# Substitutions in a nanobody against a SirA family protein

The target was a SirA family protein from Pasteurellaceae: MDYQLNLTKYLCPLPIVMTKRAMMELAVGDSLTLDMNHSTSMRDIRQLCEQLNYSLTLLENSDKHFKLRIQK

The starting binder was a nanobody (VHH): QVQLQESGGGLVQPGGSLRLSCAASGFTFSDHAMNWVRQAPEKGLEWVSAIDSKDGNTYYKDSVKGRFTVSRDNAKNTLYLQMNSLKPEDAAQYYCAKFMKSRGGIELYRGQGTQVTVSS

This is the structural model for those sequences.
Amino acid sequence: MDYQLNLTKYLCPLPIVMTKRAMMELAVGDSLTLDMNHSTSMRDIRQLCEQLNYSLTLLENSDKHFKLRIQK
Amino acid sequence: QVQLQESGGGLVQPGGSLRLSCAASGFTFSDHAMNWVRQAPEKGLEWVSAIDSKDGNTYYKDSVKGRFTVSRDNAKNTLYLQMNSLKPEDAAQYYCAKFMKSRGGIELYRGQGTQVTVSS
Repeated sequence: MDYQLNLTKYLCPLPIVMTKRAMMELAVGDSLTLDMNHSTSMRDIRQLCEQLNYSLTLLENSDKHFKLRIQK
Repeated sequence: QVQLQESGGGLVQPGGSLRLSCAASGFTFSDHAMNWVRQAPEKGLEWVSAIDSKDGNTYYKDSVKGRFTVSRDNAKNTLYLQMNSLKPEDAAQYYCAKFMKSRGGIELYRGQGTQVTVSS
């Protein structure tokens, strides 16, 4: 299943922590699509995905925000 | 209906202790990881601690590690946060929280919160 999580309203480091905790609630084969503002580093999300062996895909990148998908 | 009811907040002096409780209902409590988050006036929401459902592993933000202890009693559907050596920067509205899946989304659901005030 694909789930959405909107993190644009939260301040660092909460978006990274929320991403990690949300992924722990998902089953293998689920995906999580994240909306983030640019105050959150894509590098930090990429590092989290590498450490936990999740796939990461950039879906959208605009001036004010970006959208990622993490595959479990 | 999922319900989370926090209690145990109050006024303490720096260095004091408080124990927060969160009564949970409307879901199988033992199947879900639980979180403590907090919000001070004019500040954003801050994650504090979490406890896993299966192995009971605990997690803390660095500034509270060694001072706060999260625990759960699955027989009582209750989440706890023991707060020791409280500092003025710990003053906040504290919420217990869980992630909820609905209609293809996931969000952090929290209760009404309980106020912790630390006055010097």

The site on the target included a helical face, with hydrophobic Leu14, Val17, Met18, Ala22 and Met24 among charged Lys20, Arg21 and Glu25. Beside it lay a strand running from Asp2 to Leu5, along with strand residue Leu32 and loop residues Tyr10 and Leu26. Numbering is sequential along each chain and follows no antibody scheme.

All structures, and every verdict on whether binding rose, fell or held steady, came from computation rather than measurement. Each variant was made from the best design so far, called the parent, and compared with it.

## Ala33Asn

Ala33 lay in the binder's CDR1. Its contacts were unknown, because the starting design could not be placed reliably on the target. The Ala33Asn variant was predicted to bind more tightly and became the parent. Asn33 formed a hydrogen bond with target Glu25, which an alanine side chain cannot do, and this probably helped to position the binder.

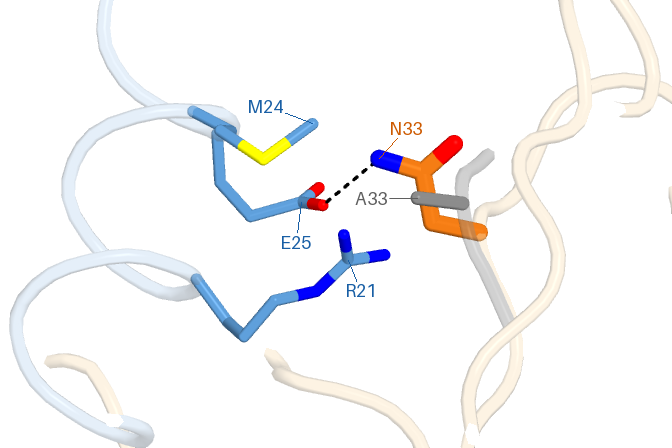
Ala33Asn near target Arg21, Met24 and Glu25, with the old side chain gray, the new one orange and target residues blue. Dashes in these pictures mark polar contacts in a single prediction; the discussion ignores those that don't recur across predictions.

## Phe99Trp and Gly105Trp

Two CDR3 residues became tryptophan: Phe99, which rested against target Met18, Arg21, Ala22 and Glu25, and Gly105, which grazed target Tyr3 and Gln4. Predicted binding was about the same, and the parent was kept. Trp99 added target Leu5 to its contacts and Trp105 lay against Gln4, but the extra surface brought no evident gain.

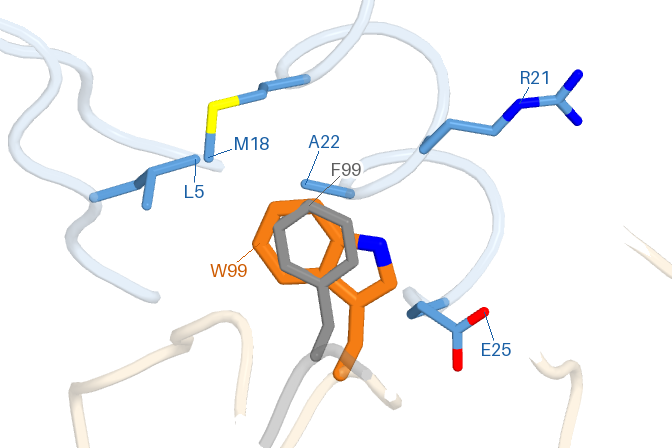
Phe99Trp with target Leu5, Met18, Arg21, Ala22 and Glu25.

## Phe99Leu

Leucine replaced the Phe99 ring that covered the target helix from Met18 to Glu25. This was predicted to weaken binding and was not adopted. No dependable binding mode emerged, suggesting that this patch needed a broad aromatic side chain.

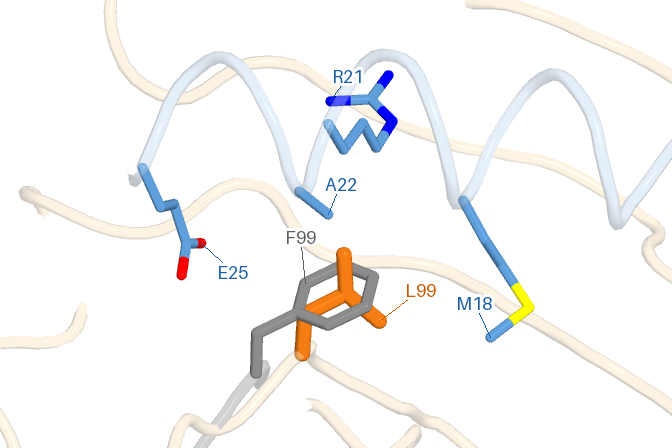
Phe99Leu with target Met18, Arg21, Ala22 and Glu25.

## Gly105Asn and Ile106Arg

This variant paired asparagine at the lightly engaged Gly105 with arginine at its CDR3 neighbor. Ile106 had contacted target Tyr3, Ala22 and Glu25 and shared a backbone hydrogen bond with target Gln4. The variant was predicted to bind far more weakly and was discarded. Its position on the target was uncertain. A charge in a largely nonpolar groove may have been costly, but so may the loss of glycine's flexibility.

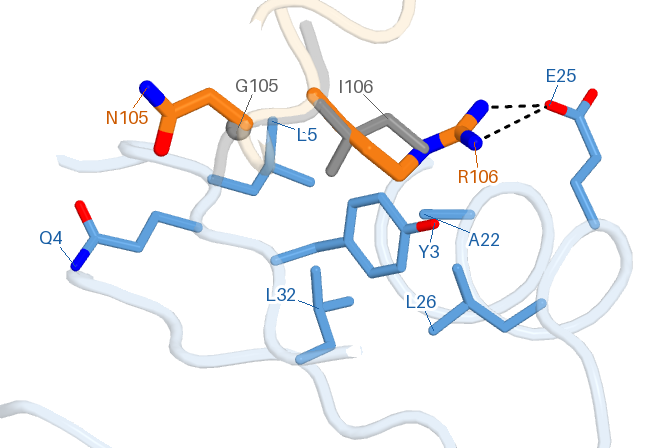
Gly105Asn and Ile106Arg near target Tyr3, Gln4, Ala22 and Glu25.

## Lys101Tyr

Tyrosine replaced CDR3 Lys101, which lay against target Tyr3 and hydrogen-bonded to the backbone of target Glu25. The variant was predicted to bind more weakly, so lysine stayed. Tyr101 touched and hydrogen-bonded to Glu25 but left Tyr3, while binder Ile106 traded target Ala22 and Glu25 for Leu5. Losing a positive charge near Glu25 was a plausible cause.

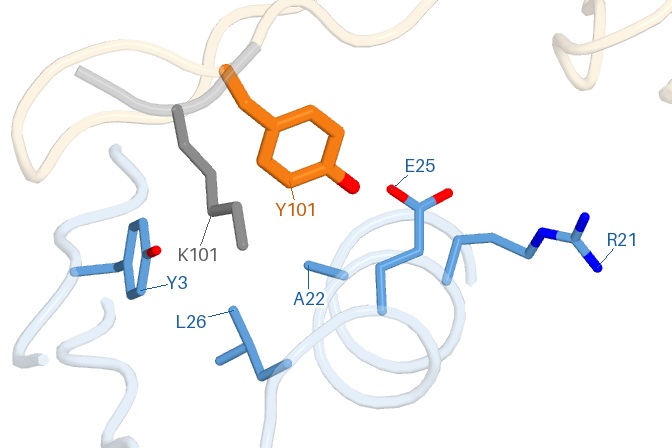
Lys101Tyr beside target Tyr3, Ala22 and Glu25.

## Ile106Tyr

Ile106, which bridged the target's strand and helix, became tyrosine. The substitution was predicted to weaken binding greatly and was dropped. The complex could not be modelled with confidence, perhaps because a rigid ring with a polar tip fitted the groove poorly.

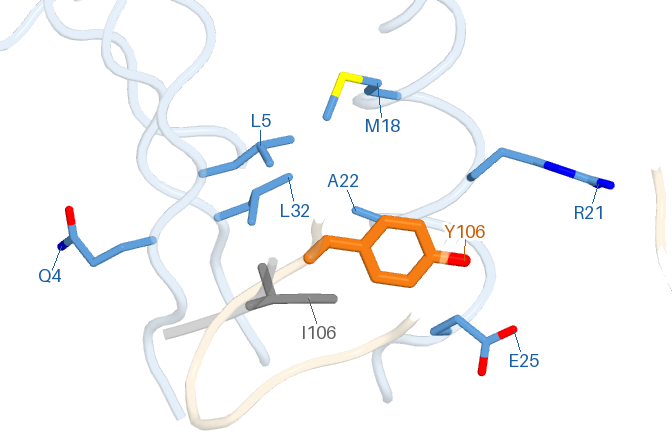
Ile106Tyr among target Gln4, Leu5, Ala22 and Glu25.

## Asn33Arg

Arginine replaced Asn33, the hydrogen-bond partner of target Glu25. This variant was predicted to bind more weakly, and asparagine was retained. Arg33 formed a salt bridge with Glu25, touched target Met24 and hydrogen-bonded to its backbone. Binder Tyr59 also gained contact with target Arg21. However, binder Asp52 lost its salt bridge to Arg21, and binder Leu45 and Ile106 left target Tyr10 and Tyr3, respectively. The longer side chain apparently won local contacts by displacing others.

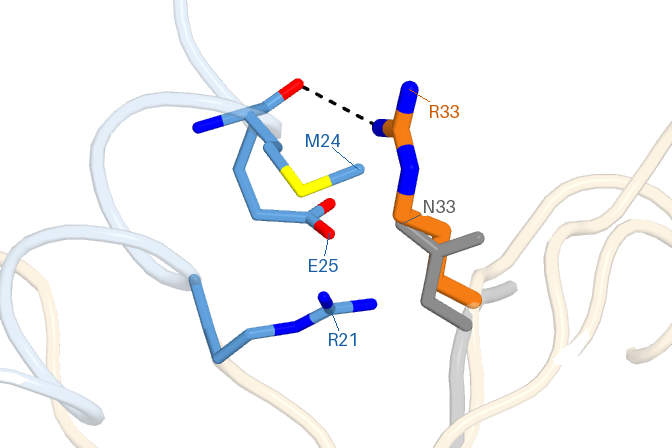
Asn33Arg with target Arg21, Met24 and Glu25.

## Leu108Phe

Leu108 in CDR3, which leaned on target Met18, became phenylalanine. The substitution was predicted to strengthen binding and was carried forward. Phe108 had the same partner, so the gain probably reflected a better fit: aromatic rings pair well with methionine's polarizable sulfur.

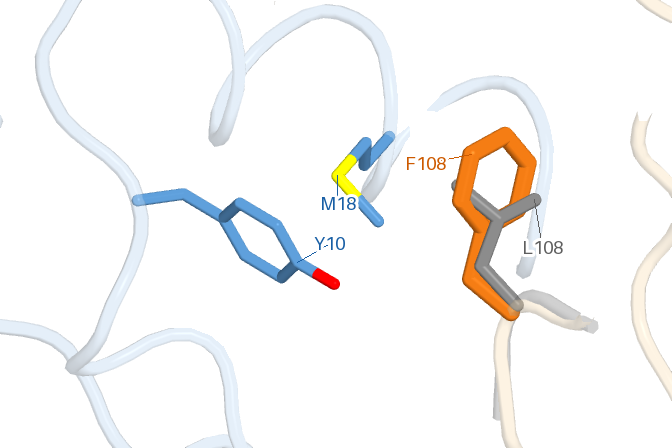
Leu108Phe beside target Tyr10 and Met18.

## Ile106Gln

In the new parent, Ile106 touched target Tyr3 and kept its backbone bond to Gln4. With glutamine there, the binder was predicted to bind much more weakly, so isoleucine remained. No reliable placement was found. Since glutamine is only modestly different in size, polarity was the likelier problem.

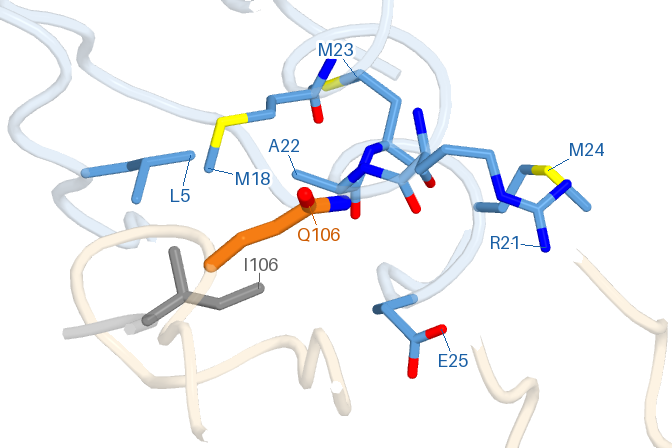
Ile106Gln, overlaid on the earlier design's pose, with target Leu5, Met18, Ala22 and Glu25.

## Asp52Gly

Glycine replaced Asp52 in CDR2, removing its salt bridge to target Arg21. Predicted binding was essentially unchanged, and the parent stood. Gly52 made no lasting contact, and binder Ile106 left target Tyr3. Meanwhile, binder Asn33, Trp47 and Tyr59 settled against target Glu25, Arg21 and Met24, respectively. Either the salt bridge contributed little or these contacts compensated.

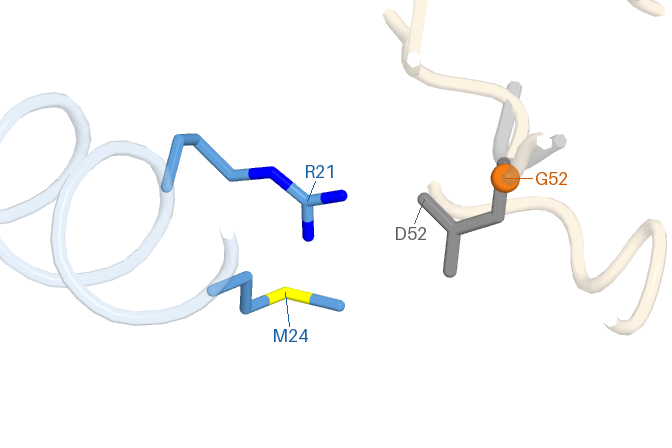
Asp52Gly near target Arg21 and Met24.

## Asn33Ala and Lys101Leu

Alanine at 33 and leucine at 101 replaced two side chains that hydrogen-bonded to target Glu25. Together they were predicted to weaken binding, and neither was kept. Ala33 only brushed Glu25, while Leu101 lay against target Tyr3 and Glu25. Nonpolar contact seemed a poor replacement for hydrogen bonds, although each substitution's share was unknown.

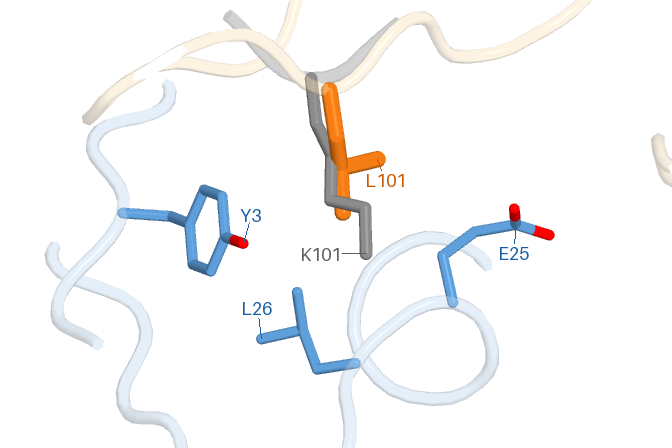
Lys101Leu with target Tyr3, Glu25 and Leu26.

## Ala50Thr and Asp52Trp

In CDR2, Ala50 scarcely reached target Arg21, while Asp52 formed a salt bridge with it. The variant carrying Thr50 and Trp52 was predicted to bind more weakly and was set aside. Thr50 and framework Trp47 now contacted Arg21, and Trp52 met target Met24. Since glycine at 52 had been tolerated, added bulk at either position was a likelier cause than the missing salt bridge alone.

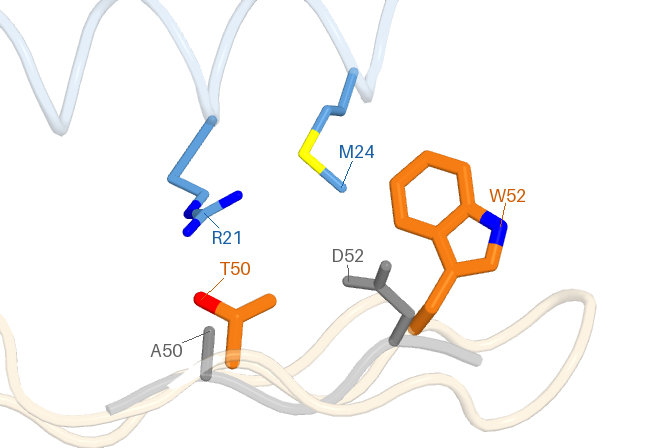
Ala50Thr and Asp52Trp beside target Arg21 and Met24.

## Lys101Gln

Lys101, in contact with target Tyr3 and the Glu25 backbone, became glutamine. This was predicted to weaken binding, leaving the parent in place. Gln101 kept both interactions, so the contacts did not explain the result. Like tyrosine and leucine, however, glutamine is neutral, which suggested that lysine's charge mattered.

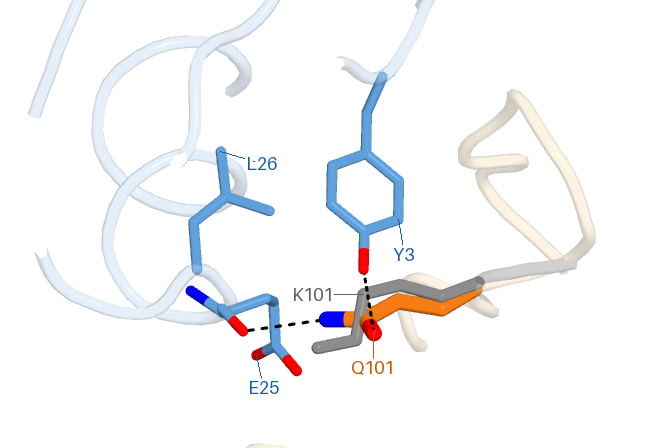
Lys101Gln with target Tyr3, Glu25 and Leu26.

## Tyr59Asp

Aspartate replaced Tyr59, a CDR2 residue in glancing contact with target Arg21. The variant was predicted to bind more tightly and became the parent. Asp59 had no persistent contact to account for the gain, but its negative charge may have attracted target Lys20 and Arg21 from a distance.

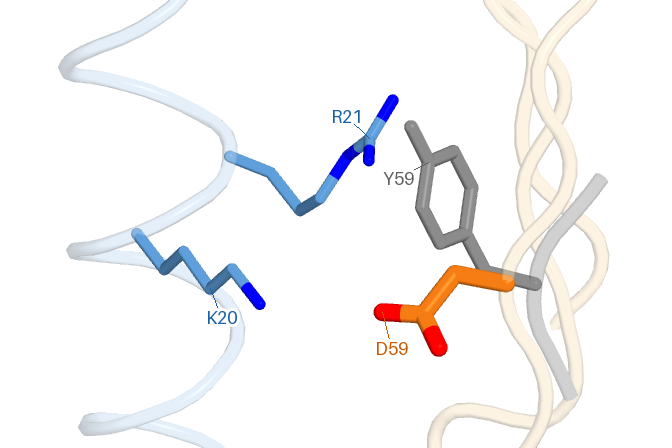
Tyr59Asp near target Lys20 and Arg21.

## Asn33Phe

Phenylalanine took the place of Asn33, whose amide bonded to target Glu25. The substitution was predicted to weaken binding severely and was rejected. The binder had no well-defined position, probably because a bulky ring crowded the carboxylate without offering a hydrogen bond.

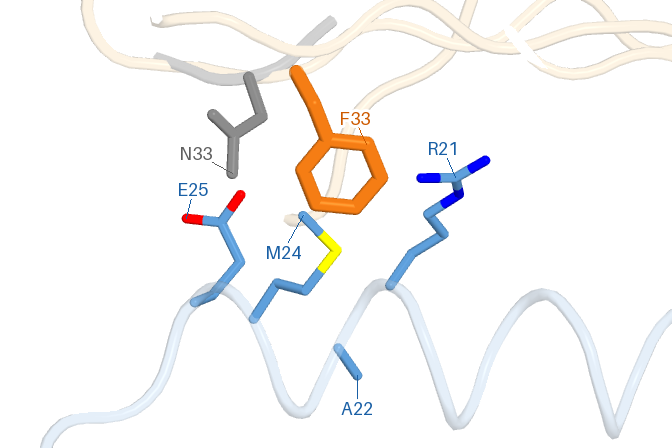
Asn33Phe with target Arg21, Ala22, Met24 and Glu25.

## Asp31Asn and Gly104Arg

Binder Asp31 in CDR1, which had no stable target contact, became asparagine. Gly104 in CDR3, which shared a backbone hydrogen bond with target Gln4, became arginine. Predicted binding hardly differed, and the pair was not kept. Asn31 remained unengaged, while Arg104 preserved the backbone bond and added a salt bridge to target Asp2. That bridge may have been worth little because water competes for exposed charges.

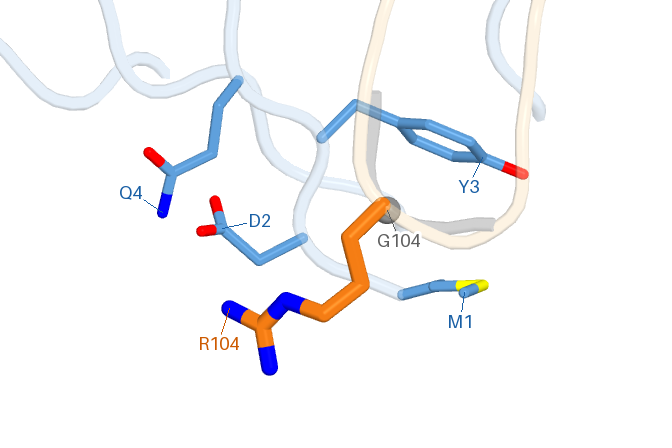
Gly104Arg beside target Asp2, Tyr3 and Gln4.

## Phe99Trp

Tryptophan replaced Phe99 against the target helix, this time as a single substitution. The variant was predicted to bind about as tightly as the parent, which was retained. Trp99 again held target Met18, Arg21, Ala22 and Glu25 and reached Leu5. Either aromatic ring appeared sufficient to cover this patch.

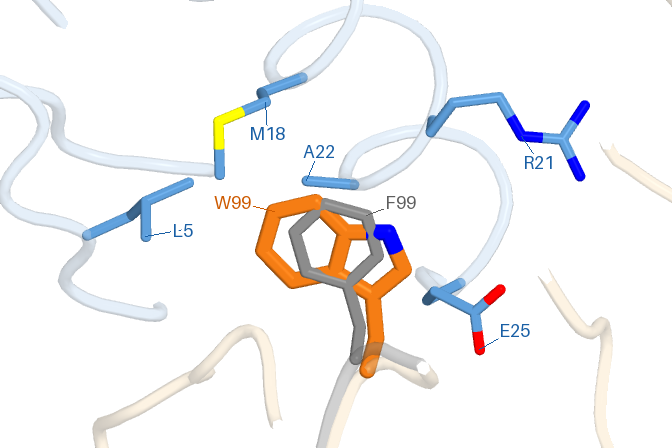
Phe99Trp among target Leu5, Met18, Arg21, Ala22 and Glu25.

## Asp52Gln and Ile106Leu

Glutamine replaced Asp52, the salt-bridge partner of target Arg21. Leucine replaced Ile106, which in this parent touched target Tyr3, Leu5, Ala22 and Glu25 and bonded to the Gln4 backbone. The pair was predicted to strengthen binding, and both were kept. Gln52 rested on target Met24, and binder Asp59 took over the salt bridge to Arg21. Leu106 retained all of isoleucine's contacts except Glu25. The gain could have come from the rearranged charge pair, leucine's shape or both.

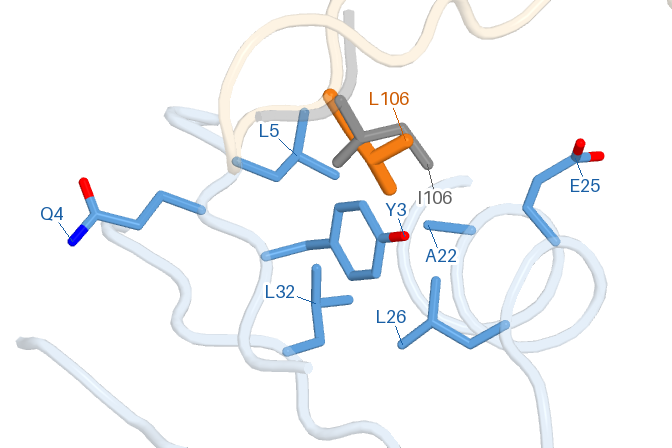
Ile106Leu with target Tyr3, Gln4, Leu5, Ala22 and Glu25.

## Ala33Asn, Asp52Gln, Tyr59Asp, Ile106Leu and Leu108Phe together

The best design overall carried these five substitutions: QVQLQESGGGLVQPGGSLRLSCAASGFTFSDHNMNWVRQAPEKGLEWVSAIQSKDGNTDYKDSVKGRFTVSRDNAKNTLYLQMNSLKPEDAAQYYCAKFMKSRGGLEFYRGQGTQVTVSS

It was predicted to bind far more tightly than the starting nanobody, and its interface was modelled with confidence.

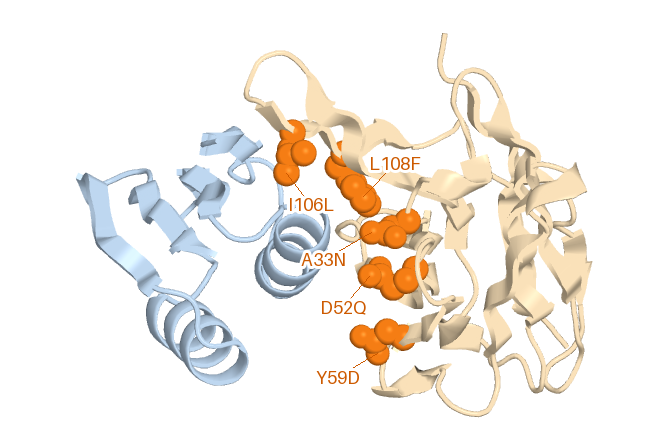
The final complex, with the target pale blue, the binder pale orange and side chains that differ from the start as orange spheres.

## What the predictions favored

The predictions favored a CDR3 that spanned the target's helix and strand. It needed an aromatic ring at binder position 99, did better with phenylalanine than leucine at 108 against target Met18, and preferred aliphatic leucine or isoleucine at 106. The backbones of binder residues 104 and 106 paired with target Gln4, while framework Leu45 and Trp47 covered target Leu14 and Val17.

Around this core, the preferred partners for target Glu25 were a compact hydrogen-bond donor, Asn33, and a positive residue, Lys101. In the best design's CDR2, acidic Asp59 faced target Arg21, and the more tolerant position 52 placed glutamine against target Met24.

The changes to avoid were polar or aromatic side chains at binder position 106, large ones at 33, leucine at 99, neutral ones at 101, and added bulk at 50 and 52 together. An extra contact or salt bridge did not by itself ensure tighter predicted binding.